# Reading a minibinder's interface with a chytrid protein

The target, a cytoplasmic protein from Chytridiomycetes or possibly one domain of it: MCDAAPHPSDATITVRLIRSFEFRTLKNLVLRHQDLTTVTGRALQQLVQTKIETEPGFKPYLGNAFDTLKIYMKPHGAKTQNLVINLDHDNDWIIQDDISLAEQGVEHETELSYFSRAAYNAFKAHPEMKWI

The starting design, a 93-residue minibinder: GEEAFREIAREVIRILRQIAEADSAEEIARGAERLRKVKKEGEKDKKLRKRVKRLFFPPDELMLFVDEAVEYGDEDDRQFLREQAEWIEEGLQ

Computed backbone of the complex, before any changes:
Amino acid sequence: MCDAAPHPSDATITVRLIRSFEFRTLKNLVLRHQDLTTVTGRALQQLVQTKIETEPGFKPYLGNAFDTLKIYMKPHGAKTQNLVINLDHDNDWIIQDDISLAEQGVEHETELSYFSRAAYNAFKAHPEMKWI
Amino acid sequence: GEEAFREIAREVIRILRQIAEADSAEEIARGAERLRKVKKEGEKDKKLRKRVKRLFFPPDELMLFVDEAVEYGDEDDRQFLREQAEWIEEGLQ
Repeated sequence: MCDAAPHPSDATITVRLIRSFEFRTLKNLVLRHQDLTTVTGRALQQLVQTKIETEPGFKPYLGNAFDTLKIYMKPHGAKTQNLVINLDHDNDWIIQDDISLAEQGVEHETELSYFSRAAYNAFKAHPEMKWI
Repeated sequence: GEEAFREIAREVIRILRQIAEADSAEEIARGAERLRKVKKEGEKDKKLRKRVKRLFFPPDELMLFVDEAVEYGDEDDRQFLREQAEWIEEGLQ
């Protein structure tokens, strides 16, 4: 078996599309063969929007006001207890539009959340979601 | 009223799990049809109507995901339905 460490120019990442925090409606979008050294936050948002418009299985996620990417989990970092989104790290894990993903700490097998910032802020203010 | 709601919720859980493990698109579609009937019947009781609507993510968002499973049925769709069934069940405890 001949394995090389993944090169940041050919990485796999996962984007967790969050339609609703209240009902935990989310779906994973896996993006393979990404050049993390050149793809910016803006470019990633555009790619995700194109993918959900063209790939089967994402119809419930069309027309949502997705505007914010945030790292959910790094492959070797501490895990959050929240199954929907990481409520910590708002100062350093929100992805900036004009900086490459690699410069912002995204690496092979990083998971990112993609969501409405307004919905996220509302959820943070009242995180106790009672389904029934 | 509370036991009546719990029986509706248990039926929803059962159907979601059946859909998630169905072997064919036809079985998934039958499950979706049964869910719609459960919703309609549950909503007839005005005392339960709001709670029944919540089971289906107002205005009817759960059915969007069930209909997606009818059409495509990939493992992510199935896993989503399993997780929703589990979450409903936890809420009943």

The binder's fourth helix lay across the target's R19, T25 and the stretch from P56 to Y61. Its fifth ran past the target's K27, T25, R24 and F23 to W131, near the end of that chain.

All structures and effects on binding here were computed, and none has been tested experimentally. Each trial changed the reference, meaning the best design so far.

## Helix 4 and the target's P60

Grafting E68L onto the starting design left its predicted grip about the same, so the reference stayed. The binder's E68 had rested against the target's G57 and P60 and hydrogen-bonded to the G57 backbone. Leucine kept only the packing, suggesting that the bond was dispensable.

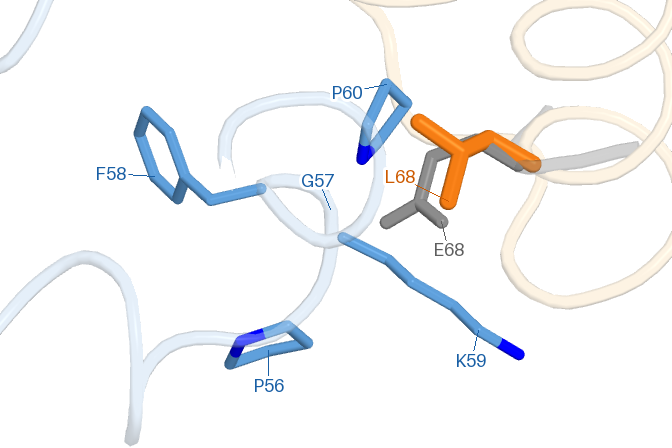
E68L beside the target's P56 to P60, with the old side chain gray, the new one orange and target residues blue. Only one of the repeated predictions is pictured each time, with dashes for its possible hydrogen bonds; the text follows the consensus of the predictions, so the two can differ.

Swapping in E68R gave a weaker predicted binder, which could not be placed reliably on the target. Arginine is long and positively charged, and may have been unwelcome so near the target's K59.

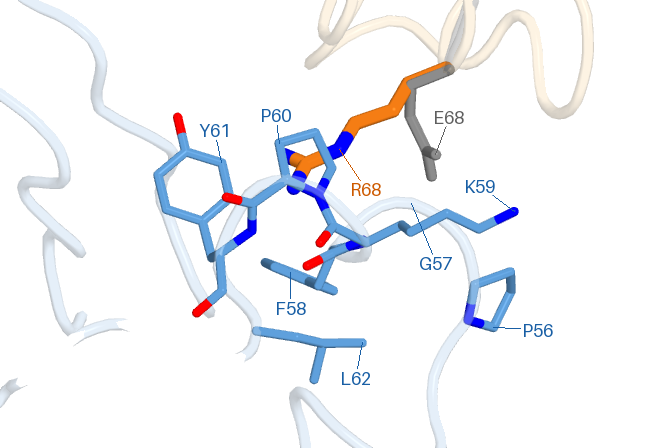
E68R, laid onto the earlier design's pose, beside the target's P56 to L62.

## Around the target's W131

Carrying L55K and W87E, the binder formed a weaker modeled interaction, with no dependable pose. Both original residues had touched the target's W131, and W87 also met its F23 and R24. Charges plausibly suited this largely aromatic patch poorly, though either change could have been responsible.

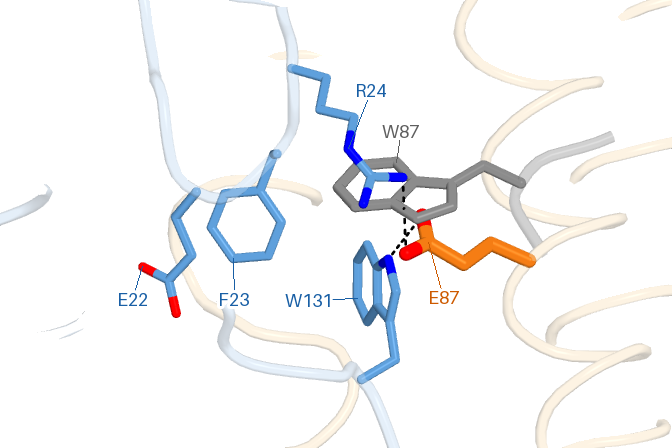
W87E with the target's E22, F23, R24 and W131.

## Along helix 4

The L64F variant was predicted to bind more weakly than the reference. The binder's L64 had sat against the target's P60, whereas phenylalanine left the pose uncertain. The rigid ring may have been too bulky.

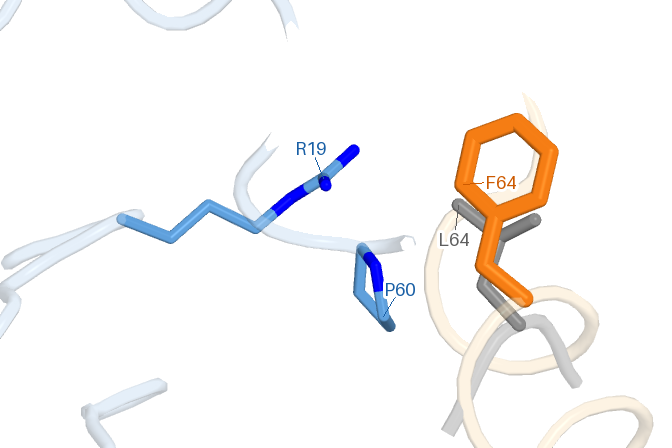
L64F with the target's R19 and P60.

Against the reference, L64V likely tied on predicted binding and was not kept. Valine still reached the target's P60, so a modest aliphatic side chain seemed sufficient.

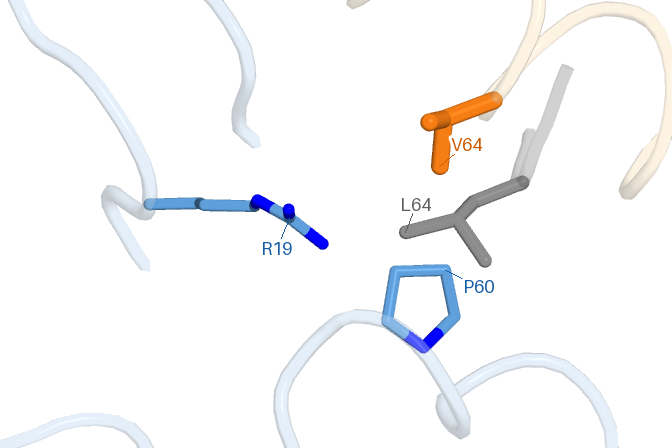
L64V with the target's R19 and P60.

Adding Y72M left the modeled grip essentially unchanged, and the reference stood. Tyrosine had covered the target's P56 and G57, while methionine met only P56. Elsewhere, the binder's R54 gained packing and a backbone hydrogen bond with the target's W131, and its D74 lost a salt bridge to the target's K27.

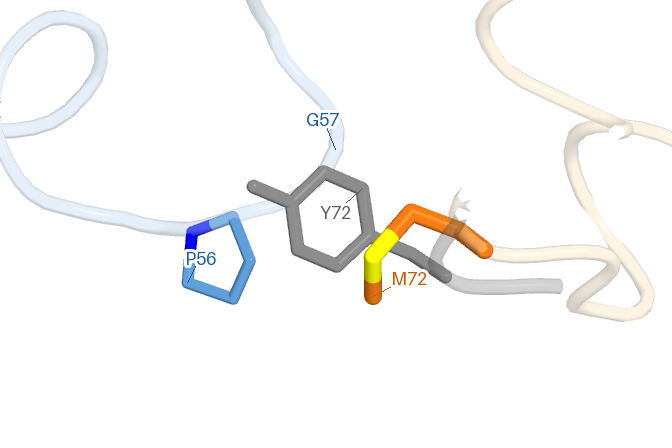
Y72M with the target's P56 and G57.

## The edges and middle of the site

With F5L, Y72T and G91L swapped in, the design was expected to bind much like the reference, which remained. L5 still touched the target's I132, T72 only grazed its G57, and L91 reached its W131, where glycine had made no steady contact. The binder's D74 salt bridge and Q84's hydrogen bond to the target's F23 backbone disappeared. Gains and losses may have canceled.

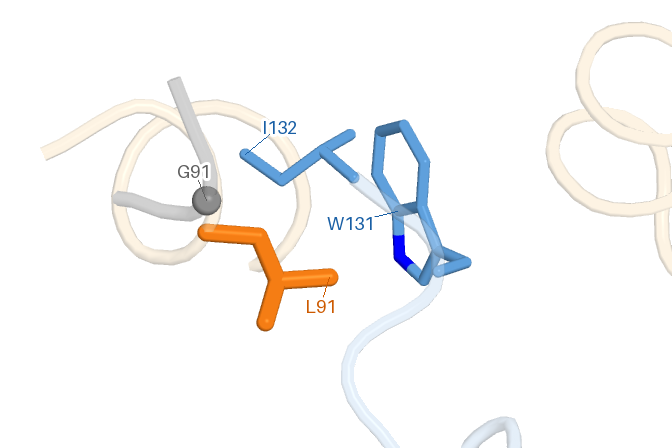
G91L with the target's W131 and I132.

Carrying F65N and D77Q, the binder had a weaker predicted interaction and no reliable placement. F65 had nestled among the target's R19, T25, P60 and Y61, and D77 had paired with its K27. Losing the nonpolar surface, the negative charge or both could explain the decline.

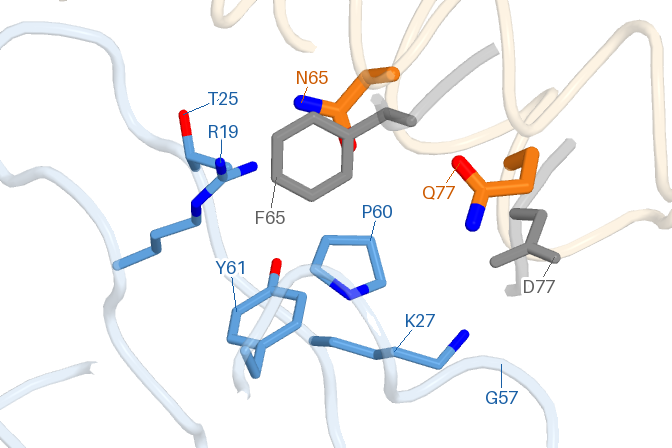
F65N and D77Q with the target's R19, T25, K27, G57, P60 and Y61.

## Position 87 and its surroundings

The W87Y variant was a stronger predicted binder and became the reference. Tyrosine kept tryptophan's packing against the target's F23, R24 and W131, adding hydrogen bonds to W131 and the E22 backbone. The binder's R54 also engaged the target's W131, and its E90 paired with R24. Meanwhile, its L55 left W131, and its D74 and D77 lost their salt bridges to K27. The smaller ring may simply have fitted better.

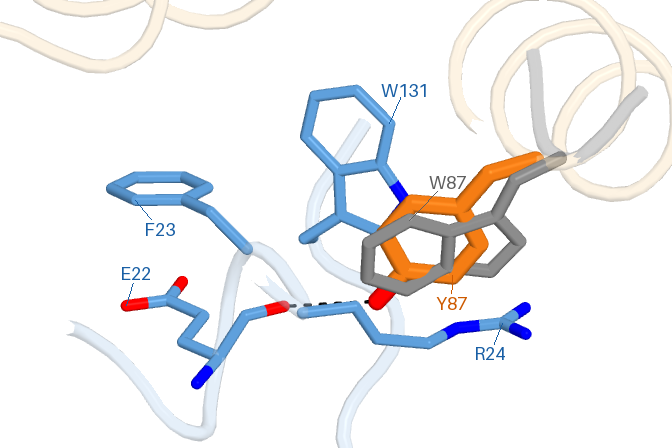
W87Y with the target's E22, F23, R24 and W131.

Against this reference, L55Y with D76T likely lost on predicted binding. The binder's L55, by now touching the target's I132, gave way to a tyrosine against its M129 and W131. T76 met the target's K27 as aspartate had. Despite gains elsewhere, including the D77 salt bridge, the binder's R54 lost the target's W131 and its F57 lost F23. The tyrosine may have crowded its neighbors, but its effect was not isolated.

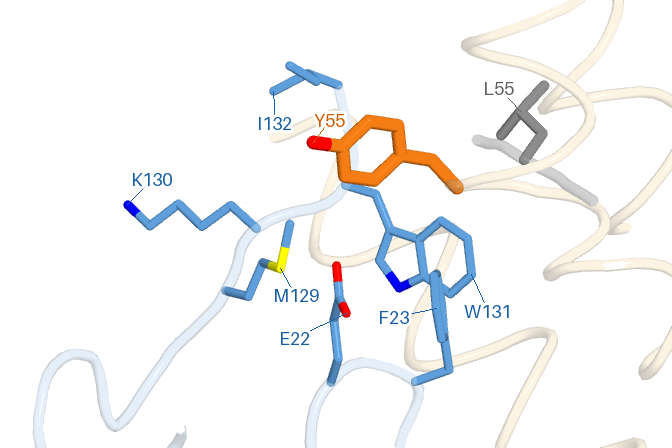
L55Y with the target's E22, F23 and M129 to I132.

Grafting on E68D and Y87F made little difference to the computed grip, and neither was kept. D68 touched the target's G57 and P60, where glutamate had by then met only P60. F87 preserved tyrosine's packing without its hydrogen bonds, while the backbone of the binder's Q93 bonded to the target's K130. Unless something compensated, the ring mattered more than the hydroxyl.

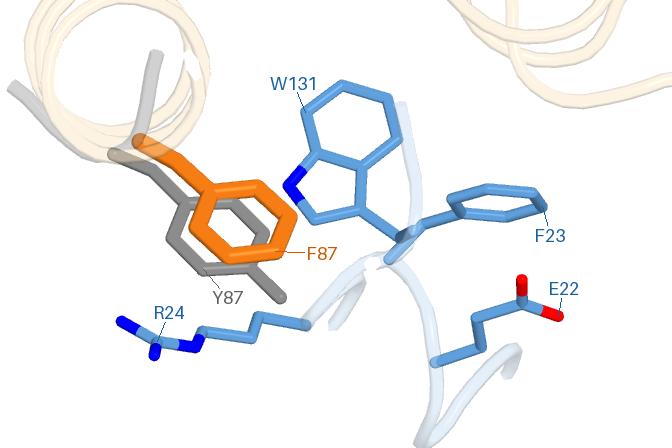
Y87F with the target's E22, F23, R24 and W131.

Swapping in Y87L produced a weaker binder in the predictions. Leucine touched the target's F23, R24 and W131, and even M129, but lacked tyrosine's hydrogen bonds. The binder's L55 regained the target's W131, while its F57 lost T25 and its P58 lost F23. Since phenylalanine had been tolerated, the missing flat ring seemed the likelier cause.

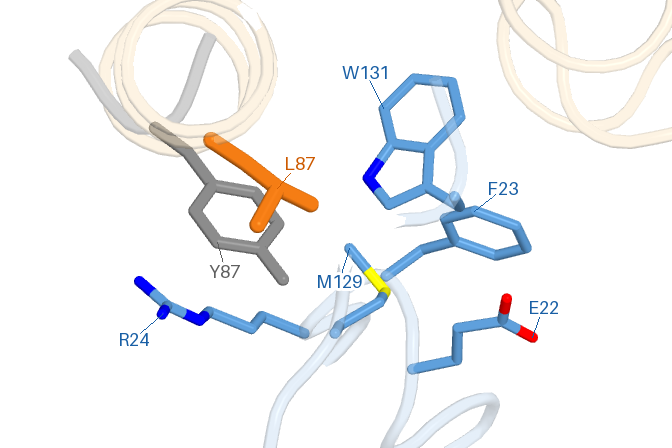
Y87L with the target's E22, F23, R24, M129 and W131.

Carrying L64F and Y87R, the binder formed a far weaker predicted interaction, without a trustworthy pose. L64F had already been unfavorable alone. Replacing the binder's aromatic Y87 with a positive charge beside the target's R24 may have compounded the damage.

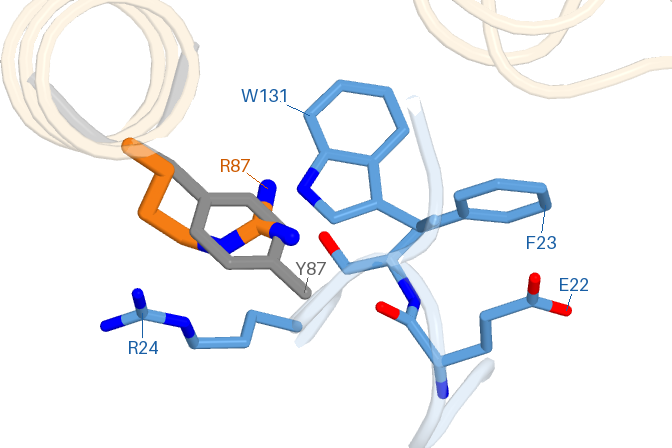
Y87R, laid onto the earlier design's pose, with the target's E22, F23, R24 and W131.

## The target's strand from R24 to N28

The D76Q variant was modeled as a stronger binder and became the reference. Aspartate had only leaned on the target's K27. The longer glutamine also reached N28 and hydrogen-bonded to its backbone, a plausible source of the gain. The binder's D74 and D77 both paired with K27 again and its E68 regained the bond to the target's G57, although its L55 left I132.

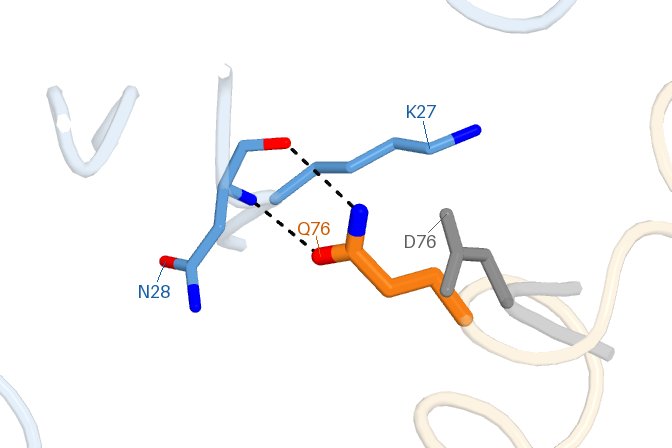
D76Q with the target's K27 and N28.

Against the reference, F57L, E61D and F65V together won by a large margin on predicted binding, and all were carried forward. D61 kept glutamate's salt bridge to the target's R19, packed against R19 and T25, and hydrogen-bonded to T25. L57 retained the target's F23 but gave up T25 and W131, and V65 merely brushed T25 in place of phenylalanine's broad contact.

The binder's Y87 gained a hydrogen bond to the target's R24 while losing E22 and F23, and its Q84 lost the bond to F23. Smaller side chains may have let helix 4 settle closer, but no single change can take the credit.

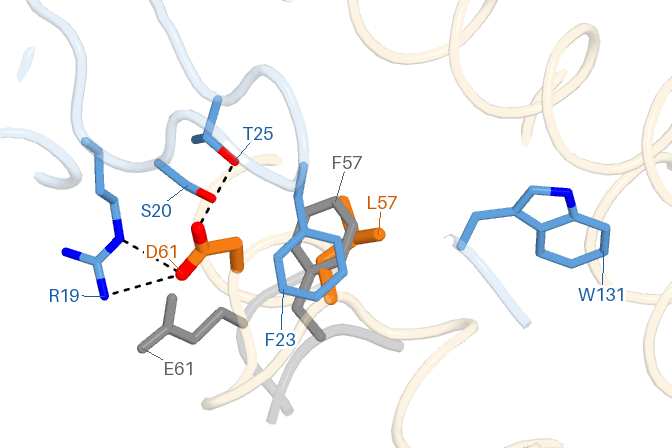
E61D and F57L with the target's R19, S20, F23, T25 and W131.

Introducing F80H greatly loosened the predicted grip. Phenylalanine had pressed against the target's T25, whereas histidine only skimmed R24, T25 and L26. The binder's D61 also lost its packing on T25, and its Y87 lost the bond to R24. The more polar ring apparently made a poor cover for this strand.

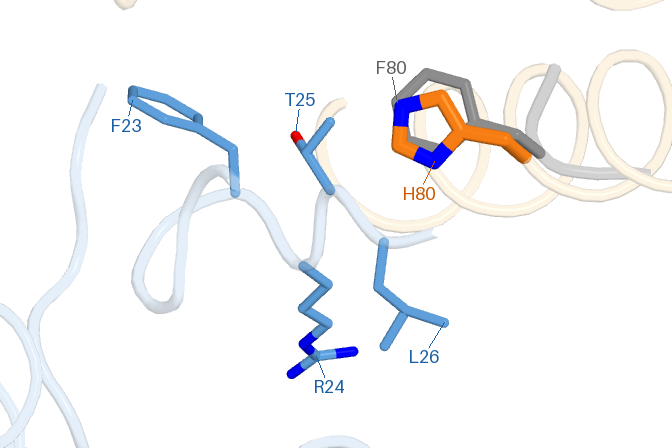
F80H with the target's F23, R24, T25 and L26.

## Further along helix 5

With L81I and E90Q swapped in, the design became a stronger predicted binder and the new reference. Neither position touched the target steadily, before or after. The binder's F5 regained the target's I132, but the contacts offered no clear explanation.

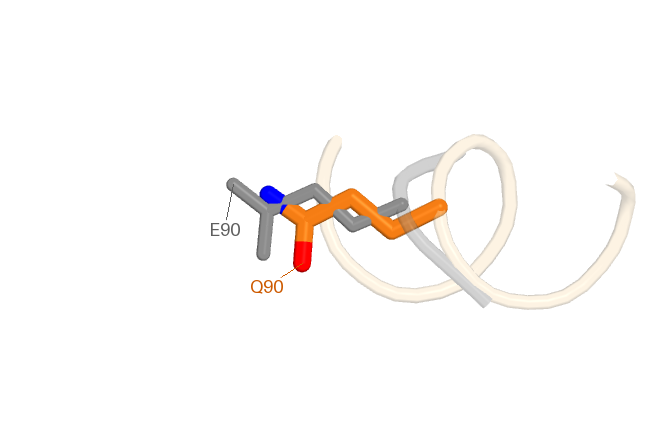
E90Q, with no target residue close enough to be drawn.

## What the target favors

The best design carried F57L, E61D, F65V, D76Q, L81I, W87Y and E90Q. It had a confidently modeled interface and was predicted to bind far better than the start.

Its sequence: GEEAFREIAREVIRILRQIAEADSAEEIARGAERLRKVKKEGEKDKKLRKRVKRLFLPPDDLMLVVDEAVEYGDEQDRQFIREQAEYIEQGLQ

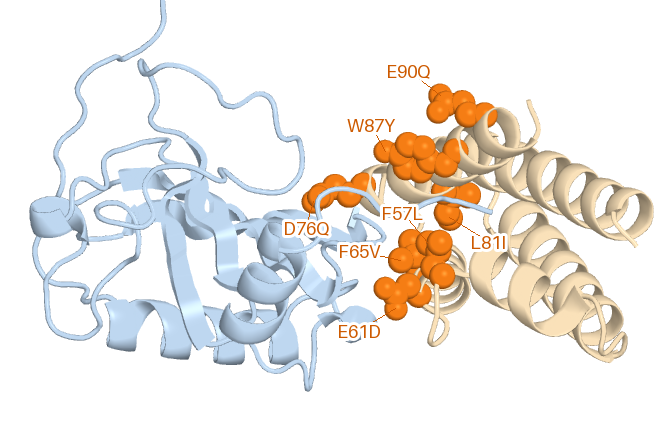
The final complex, with the target pale blue, the binder pale orange and side chains that differ from the start as orange spheres.

The predictions favor phenylalanine at binder position 80, over the target's T25, and a tyrosine or perhaps phenylalanine at 87, against its R24 and W131. They also favor glutamine at 76, reaching the target's N28 backbone. Aspartate at 61, meeting the target's R19 and T25, was favored as a set with leucine at 57 and valine at 65.

Around these, the final model paired the binder's D74 and D77 with the target's K27, and its R54 with E22. The binder's F5 and L55 covered the target's I132, and its L57 and P58 met F23. Leucine or valine served at 64, while 68 and 72 were fairly tolerant.

The predictions argue against phenylalanine at 64, arginine at 68, histidine at 80 and leucine at 87. Charges at 87, lysine or tyrosine at 55, asparagine at 65, threonine at 76 and glutamine at 77 also look risky, though each was tried only alongside another change.